Scientist: The surface this nanobody covers is made of strands and loops, with exposed hydrophobic side chains beside an acidic patch. It belongs to a DUF6984 domain-containing protein from Acinetobacter vivianii.

The target sequence is: MKRLLKSGEKDFIFSMLDKINRKDYLSKIFDLVYVNEANDGGMGGLTFFIENNSDFDRSFGEVLVSVEFYDFDKIKVIATLNLDNKNQLYELDIFKVDFSPLSHPLDNSYRIERILD

The starting binder is: DVQLVESGGGLVNPGGSLRLSCAASGRTDNIYAMGWFRQAPGKEREFVVAINLGGRPDDAVSLEGRFTISRDNAKNTVYLQINSLRPEDTAVYYCASFKKSYDDEEQILHKFPYWGQGTLVTVSS

Predicted starting complex, target first:
């Protein structure tokens, strides 16, 4: 179900963009940003909803930034922020490497350990 | 729509090694990860090792250093190398693949797990 981006999620995405010095992407989308939760087994992935998509074949464009952190159960998590084919935020992919749910809501209590190339 | 066939299981002595194979067929586009899980008698299925196939960087994560995953991109096949086998490694080993797709109408990302039938590894005591 479509919902507003939560403040914790926004803070975490901001931290990802800060690591690559690209906070300029925040200004493009964060006024009333709507997301859908991914059907990913509770890992916390998001897709960024766009309202006026009728004439636009939206598709994956490129990876903007990918980071590594550890969940509170010590399992590695890879978060990847992707852009669509019009350079807008497309998805936040959360890959917890044992495929279990993220143990807490995504926010800045999670510490980014490194940027992945 | 994805079919996974594991092979290479069998009886081995403690301290030995095994190499398990998992071949994926069918609709193998958009597989973003493959991995191995195991289930010992009376225990829940547990993660062993996985590799990210479609992302960057290629990142393999394992339960411990005795387990190594590798892949053959040309054959849609991943391998599990198990070294220094111990009796507690006795389990059915399952291959898993994970597909990712975007539903344009709902604008929702879906991740779908697919499982193989398993291959039995028995380490003699």
């Amino acid at each position: 179900m479509k919902r507003l981006l939560k403040s914790g999620e926004k803070d975490f995405i901001f931290s990802m963009l800060d690591k690559i010095n690209r906070k300029d992407y925040l200004s493009k989308i964060f006024d009333l940003v709507y997301v859908n939760e991914a059907n990913d087994g509770g890992m916390g992935g998001l897709t960024f909803f766009i309202e006026n998509n009728s004439d636009f074949d939206r598709s994956f464009g490129e990876v903007l930034v990918s980071v590594e952190f550890y969940d509170f159960d010590k399992i590695k998590v890879i978060a990847t922020l992707n852009l669509d084919n019009k350079n807008q935020l497309y998805e936040l992919d959360i890959f917890k490497v044992d495929f279990s749910p993220l143990s807490h809501p995504l926010d800045n209590s999670y510490r980014i350990e490194r940027i992945l190339d | 729509d994805v079919q996974l066939v594991e092979s290479g299981g069998g009886l081995v002595n403690p301290g030995g090694s095994l190499r398990l194979s998992c071949a994926a067929s069918g609709r193998t586009d958009n597989i973003y990860a493959m991995g191995w899980f195991r289930q010992a008698p009376g225990k829940e299925r547990e993660f062993v090792v996985a590799i990210n196939l479609g992302g960057r960087p290629d990142d393999a994560v394992s339960l411990e250093g005795r387990f190594t995953i590798s892949r053959d991109n040309a054959k849609n096949t991943v391998y599990l190398q198990i070294n220094s086998l111990r009796p507690e490694d006795t389990a059915v080993y399952y291959c898993a693949s994970f597909k990712k797709s975007y539903d344009d109408e709902e604008q929702i990302l879906h991740k779908f797990p697919y499982w193989g039938q398993g291959t039995l590894v028995t380490v003699s005591s």

Colleague: Every structure and binding outcome here is predicted from a modeled interface, not measured. Numbering runs sequentially along each chain, without an antibody scheme. Substitutions are always in the binder, and each design is compared with the parent sequence, the best so far.

Initially, the binder's CDR1 and framework cover target F95, V97 and F99. Its long CDR3 runs along target N36 to D40 and reaches the acidic E91 and D93.

Scientist: Take F98->L and Y102->H, in CDR3. F98 rests on target F99, while Y102 touches target T47 and Y90 and hydrogen-bonds to R58. Does the pair improve recognition?

Colleague: Yes, predicted recognition improves, and this becomes the parent sequence. L98 contacts both target F95 and F99, and H102 keeps target Y90 while bonding to E91. Binder Y32 gains a hydrogen bond to target D93. Leucine may fit the two rings better, but either substitution could be responsible.

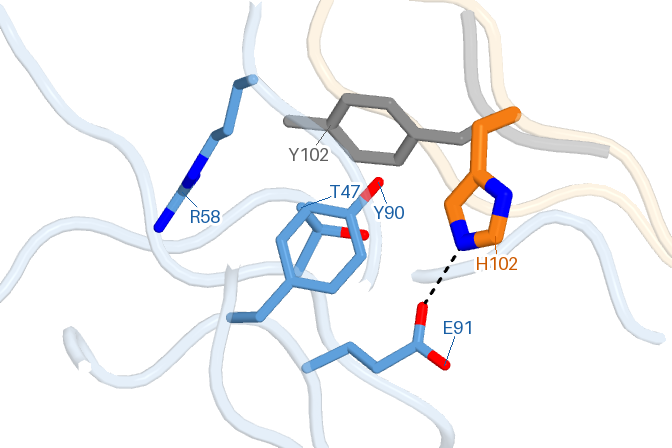
Y102->H is shown with target T47, R58, Y90 and E91, the old side chain gray, the new one orange and target residues blue. Dashes in these pictures mark polar contacts in a single prediction; the text counts only contacts that most of the models share.

Scientist: Binder R56, in CDR2, contacts target L116 and D117, and H102 meets target Y90 and E91. Can R56->Y with H102->V out-bind the parent sequence?

Colleague: No, it is predicted to fall far short. Y56 adds packing on target V63 and S66 but loses a hydrogen bond to the D117 backbone. V102 hardly reaches histidine's partners. The lost polar contacts may outweigh the extra packing.

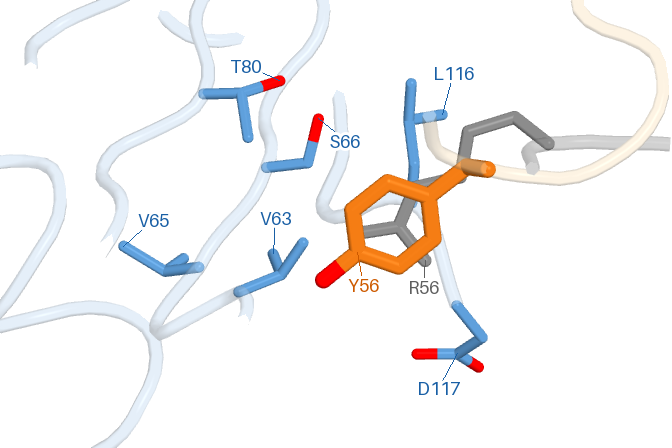
R56->Y is shown with target V63, S66, L116 and D117.

Scientist: In CDR3, Q107 lies against target F49 and hydrogen-bonds to N36, I50 and R58, while binder I108 touches target N36. Do Q107->V and I108->S give better affinity?

Colleague: No, much poorer predicted affinity. Both replacements only graze the target, probably because they are too short to hold this stretch against it.

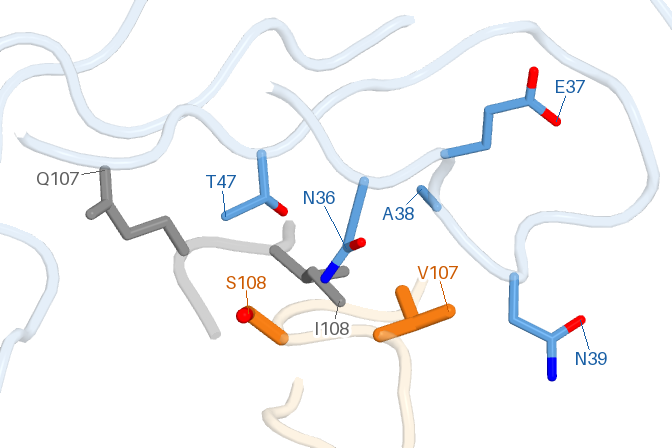
Q107->V and I108->S are shown near target N36, N39 and T47, with the old binder laid onto the new pose.

Scientist: Consider R56->K, S97->I, D104->Y and K111->N. R56 holds the target's tail, and S97 and D104 make only glancing contact. K111, in CDR3, meets target N39 and D40, salt-bridges D93 and bonds to the I94 backbone. Is this a gain-of-binding design?

Colleague: No, it loses heavily in predicted binding. N111 keeps target N39 and D40 but loses D93 and I94. K56 and I97 scarcely make contact, while Y104 rests on target R58. The missing salt bridge is a plausible cause, though it isn't isolated.

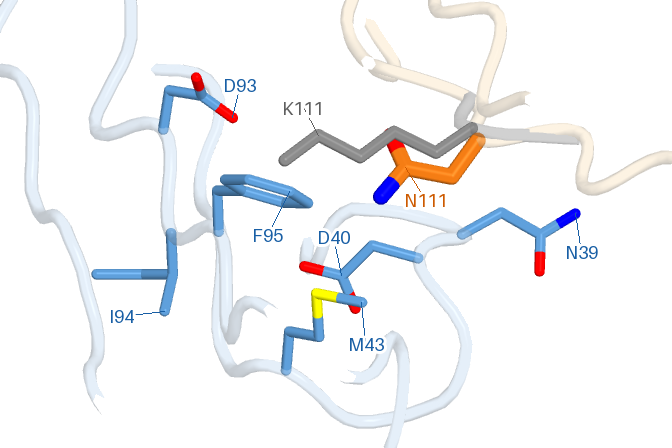
K111->N is shown with target N39, D40, D93 and I94.

Scientist: In CDR1, Y32 and A33 both touch target F95, and Y32 bonds to target D93. With Y32->F and A33->V, is the binder less sticky?

Colleague: Yes, it is predicted to be far less sticky. No reliable bound arrangement emerges, so contacts can't explain it. Valine might crowd target F95, and phenylalanine lacks the bonding hydroxyl.

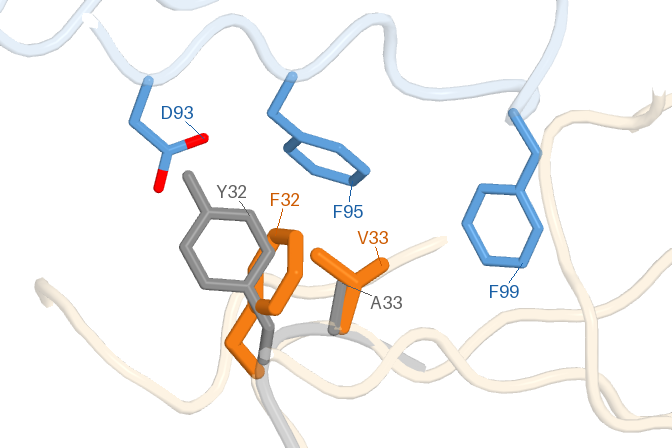
Y32->F and A33->V are laid onto the parent's pose beside target D93, F95 and F99.

Scientist: Give me a call on Y32->L with L98->V: keep, cut or indifferent? Between them, the old residues cover target D93, F95 and F99.

Colleague: Cut; computed binding worsens sharply, again without a trustworthy placement. Shrinking both side chains may leave the target's rings poorly covered.

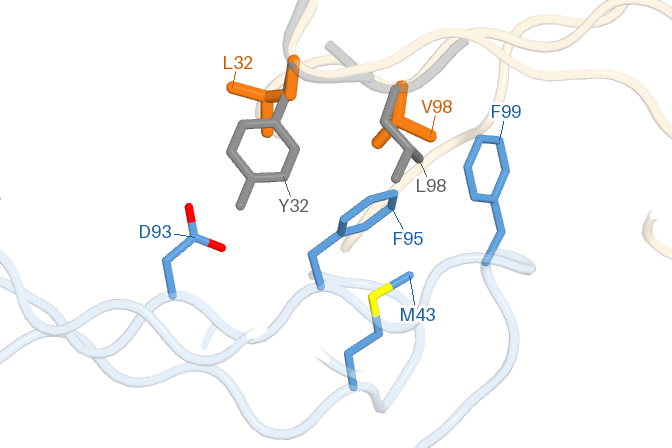
L98->V and Y32->L are laid onto the parent's pose beside target M43, D93, F95 and F99.

Scientist: Binder L98 sits on target F95 and F99, while D104 just brushes target R58. Do L98->F and D104->M improve recognition?

Colleague: No, modeled recognition is much worse. F98 touches both rings and M104 rests on target R58, but binder Y32 loses target D93 and binder F47 loses target V97. The bulkier ring may displace its neighbors, although methionine could contribute.

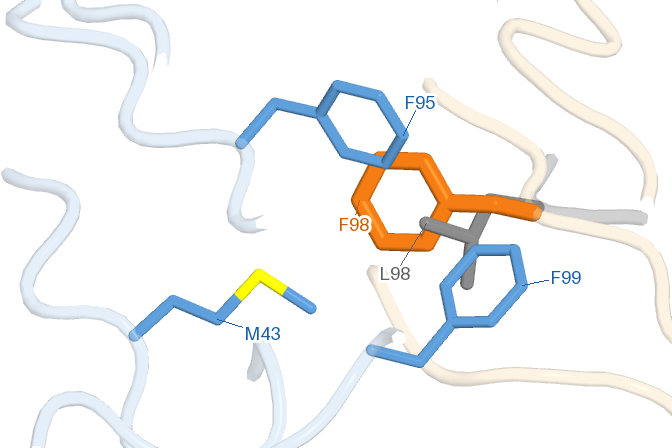
L98->F is shown with target M43, F95 and F99.

Scientist: N52, in CDR2, touches target F95, and the backbone of E106, in CDR3, bonds to target N36. Can N52->W with E106->S out-bind the parent sequence?

Colleague: No, the prediction puts it far behind. W52 adds target I78, but S106 has no lasting contact, and binder Q107 loses target N36, F49 and I50. Either substitution might be unseating that part of CDR3.

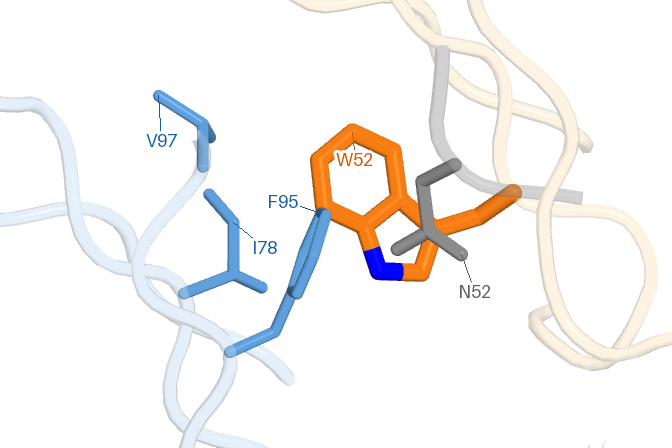
N52->W is shown with target I78, F95 and V97.

Scientist: Now take N52->T, D58->Y, D104->A and E106->T. D58, in CDR2, has no stable partner; the others respectively touch target F95, graze R58 and bond to N36. Is affinity better?

Colleague: No, predicted affinity is far poorer. Without a dependable model of the complex, the loss can't be traced to any one substitution.

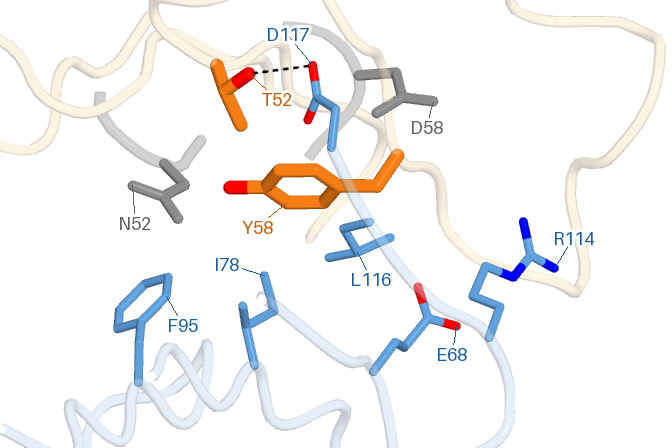
D58->Y and N52->T are shown with target E68, I78, F95 and R114.

Scientist: Is D58->Y with H110->V a gain-of-binding design? D58 is unengaged, while H110, in CDR3, touches and hydrogen-bonds to target N39.

Colleague: Yes, it gains predicted binding and becomes the parent sequence. Y58 lies across target K76, I78, F95 and V97, and binder R56 gains a salt bridge to target E68. V110 nearly releases target N39, and binder Y32 loses its hydrogen bond. Covering a largely hydrophobic patch likely outweighs those losses. The previous design also carries Y58, so a substitution's companions matter.

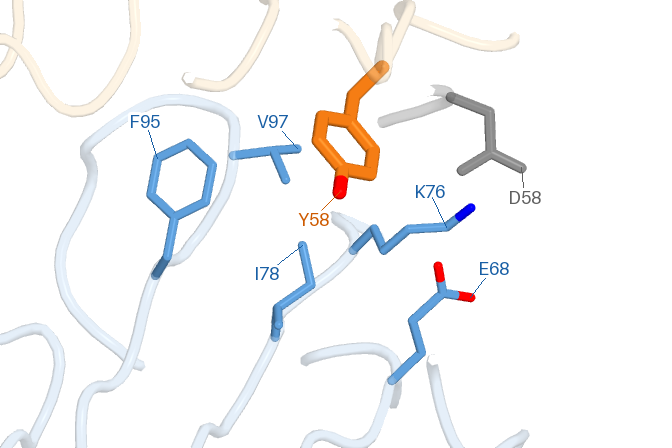
D58->Y is shown with target K76, I78, F95 and V97, the old binder laid onto the new pose.

Scientist: Do G35->I, Y58->F, E106->S and L109->Y make it less sticky? G35 skims target F99, Y58 covers that patch, and E106 bonds to target N36. L109 touches target A38, E91 and D93, with backbone bonds to N39 and T47.

Colleague: Yes, far less sticky in the prediction, and the binder shifts. I35 reaches target F95 and F99, and S106 finds target T47 and F49, but F58 disengages and Y109 merely rests on target N39. Added bulk at binder 35 or 109 may force the move.

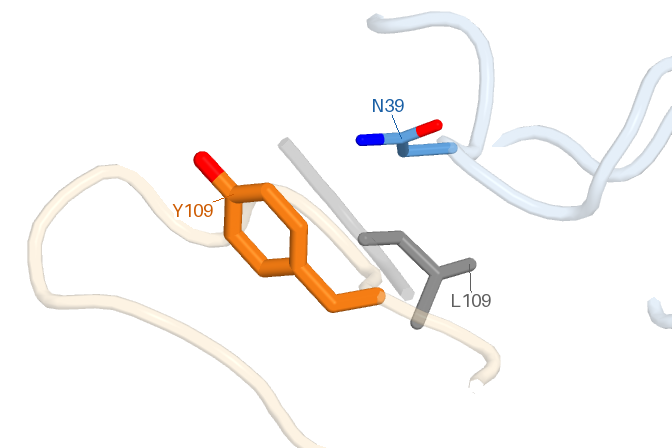
L109->Y is shown with target N39, the old binder laid onto the new pose.

Scientist: Keep, cut or indifferent on K99->L, D104->S, F112->E and P113->T? Of these CDR3 residues, only P113 even brushes the target, at F99.

Colleague: Keep; predicted binding improves, and all four enter the parent sequence. None gains contact itself, though binder A33 now meets target F99 and binder L98 reaches target M43. The loop may settle differently, but direct contacts don't explain the gain.

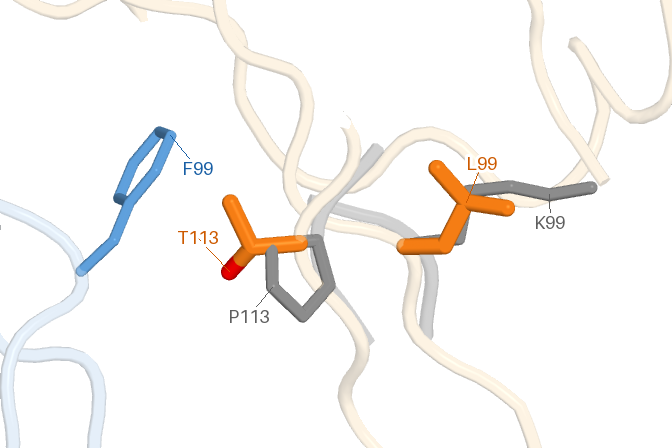
P113->T and K99->L are shown with target F99.

Scientist: Do Y58->L, K100->R, E106->K and L109->F improve recognition? Y58 covers its patch, K100 salt-bridges target E91 and D93, E106 skims target N36 and F49, and L109 contacts target A38, N39 and T47.

Colleague: No, predicted recognition is about the same, so the parent sequence stays. L58 keeps only target I78 and F95, R100 preserves both bridges, and the K106 backbone bonds to target N36. F109 adds target G45, E91 and D93 but loses the T47 bond. Gains and losses may cancel.

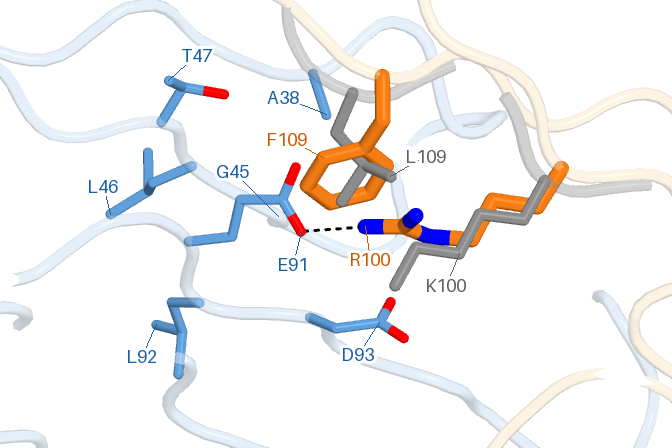
L109->F and K100->R are shown with target A38, G45, E91 and D93.

Scientist: Binder A96 touches target F99, and Q107 touches target F49. Can A96->W with Q107->E out-bind the parent sequence?

Colleague: No, it is expected to fall far short. W96 reaches target F95 and F99, and E107 keeps target F49, but binder A33, F47 and L98 each lose a contact. Tryptophan may overfill the space, and the new charge could also cost something.

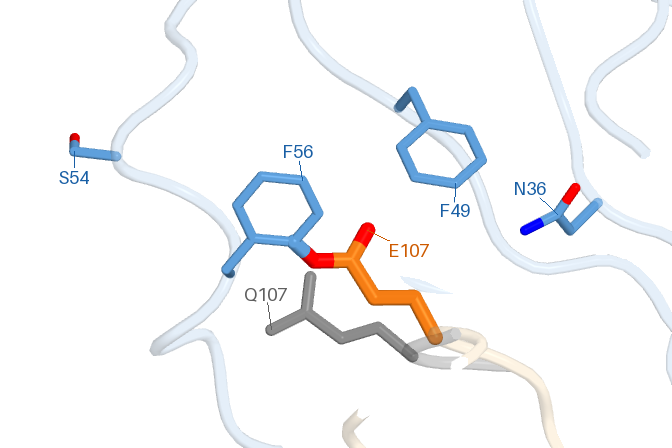
Q107->E is shown with target N36, F49, S54 and F56.

Scientist: Do Y32->N, A96->F, K100->E and Q107->V give better affinity? In order, the old residues meet target D93 and F95, target F99, the acidic pair, and target F49.

Colleague: No, much poorer computed affinity. F96 touches target F95 and F99, and the V107 backbone bonds to target N36, but N32 loses its packing. E100 puts a negative charge beside target E91 and D93, so repulsion probably contributes.

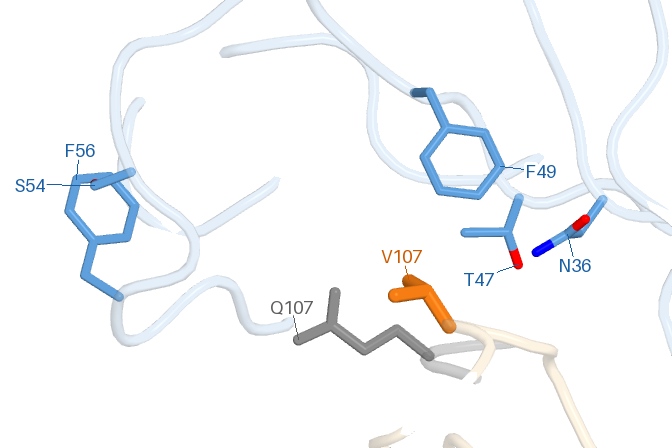
Q107->V is shown with target N36, T47, F49 and F56.

Scientist: Consider A33->G, A50->G, Y58->N and K111->R. A33 touches target F95 and F99, A50 grazes target V97 and F99, Y58 covers its patch, and K111 bridges to target D93. Does this gain binding?

Colleague: No, predicted binding drops steeply. R111 retains all of lysine's contacts, whereas G33 barely reaches the target and G50 and N58 have no stable partners. Lost hydrophobic coverage is the likelier cause.

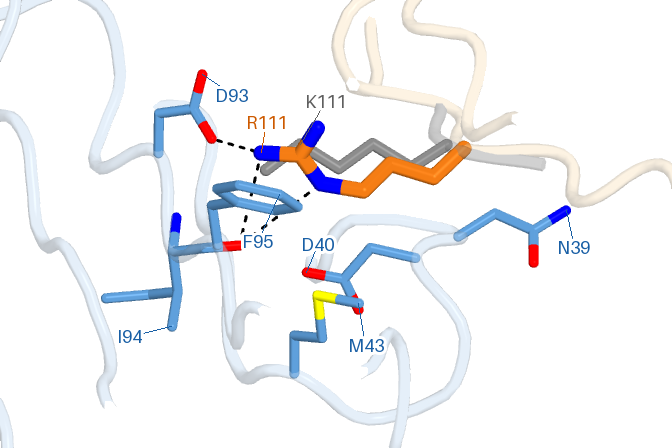
K111->R is shown with target N39, D40, D93 and I94.

Scientist: Binder R56 pairs with target E68 but lies near the target's positive K76 and R114. E106 only skims target N36 and F49. With R56->S and E106->T, is the binder less sticky?

Colleague: No, about equally sticky in the model, and the parent sequence stays. S56 disengages and T106 brushes target F49. Losing the salt bridge may be offset by relieving repulsion.

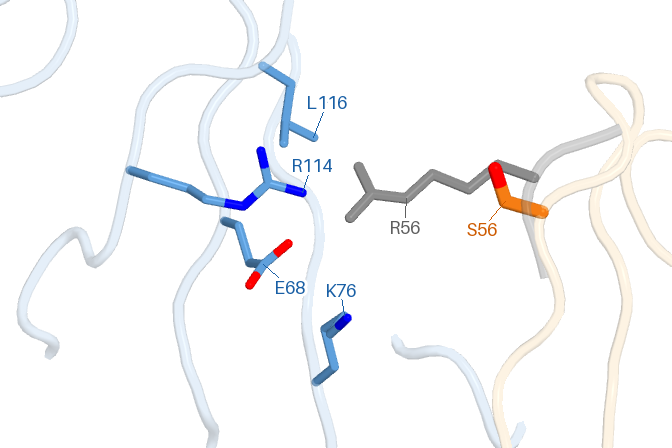
R56->S is shown with target E68, K76, R114 and L116.

Scientist: What is the call on Y58->W, K100->R, Q107->T and K111->L? Y58 covers its patch, Q107 touches target F49, and both lysines bridge to the target's acids.

Colleague: Cut; predicted binding worsens greatly. R100 keeps its bridges and W58 most of its patch, but T107 leaves target F49. L111 gains target M43 while losing D93 and I94. As with asparagine there, the missing charge is a likely contributor.

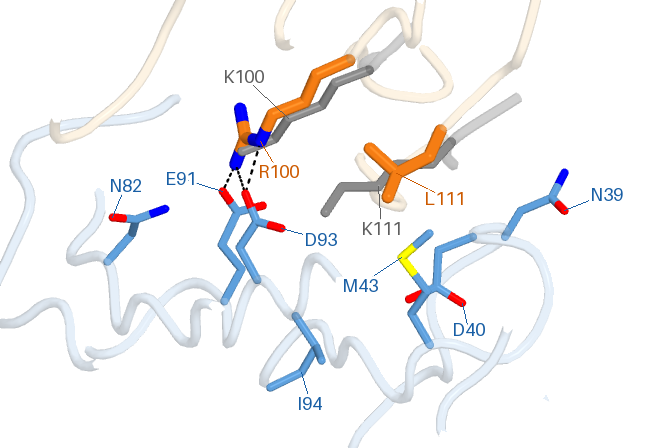
K111->L and K100->R are shown with target M43, E91, D93 and I94.

Scientist: Which design is best overall?

Colleague: The one carrying D58->Y, F98->L, K99->L, Y102->H, D104->S, H110->V, F112->E and P113->T. Its interface is confidently modeled, and its predicted binding is far better than the starting binder's.

Its sequence is: DVQLVESGGGLVNPGGSLRLSCAASGRTDNIYAMGWFRQAPGKEREFVVAINLGGRPYDAVSLEGRFTISRDNAKNTVYLQINSLRPEDTAVYYCASLLKSHDSEEQILVKETYWGQGTLVTVSS

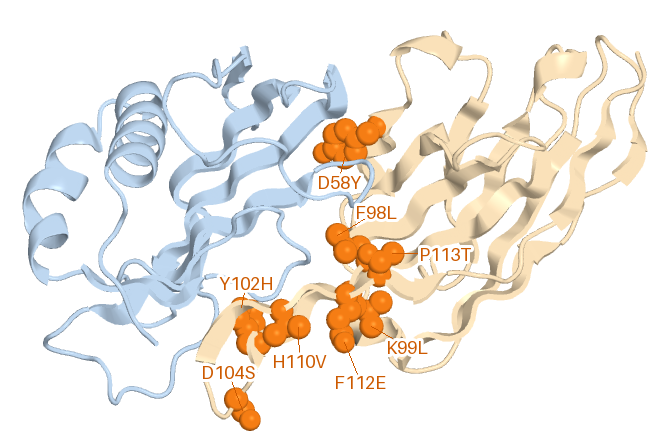
The final complex shows the target pale blue and the binder pale orange, with side chains that differ from the start as orange spheres.

Scientist: So what does this target want from a binder?

Colleague: Substitutions come in groups here, so individual preferences are inferences. Around target F95 and F99, the predictions favor closely fitted hydrophobic coverage: tyrosine at binder 32, alanines at 33 and 96, and leucine at 98. Tyrosine at binder 58 extends coverage to target I78 and V97, and leucine there is tolerated in one combination.

For target E91 and D93, they favor positive side chains at binder 100 and 111, with histidine at 102. They also favor binder Q107 against target F49, I108 against target N36, and backbone bonds from binder 109 and 111 to target N39. Binder 56 and 106 appear more forgiving.

The predictions discourage removing or reversing the charges facing that acidic pair, shortening binder 107 and 108, and either crowding or hollowing out the fit around target F95 and F99.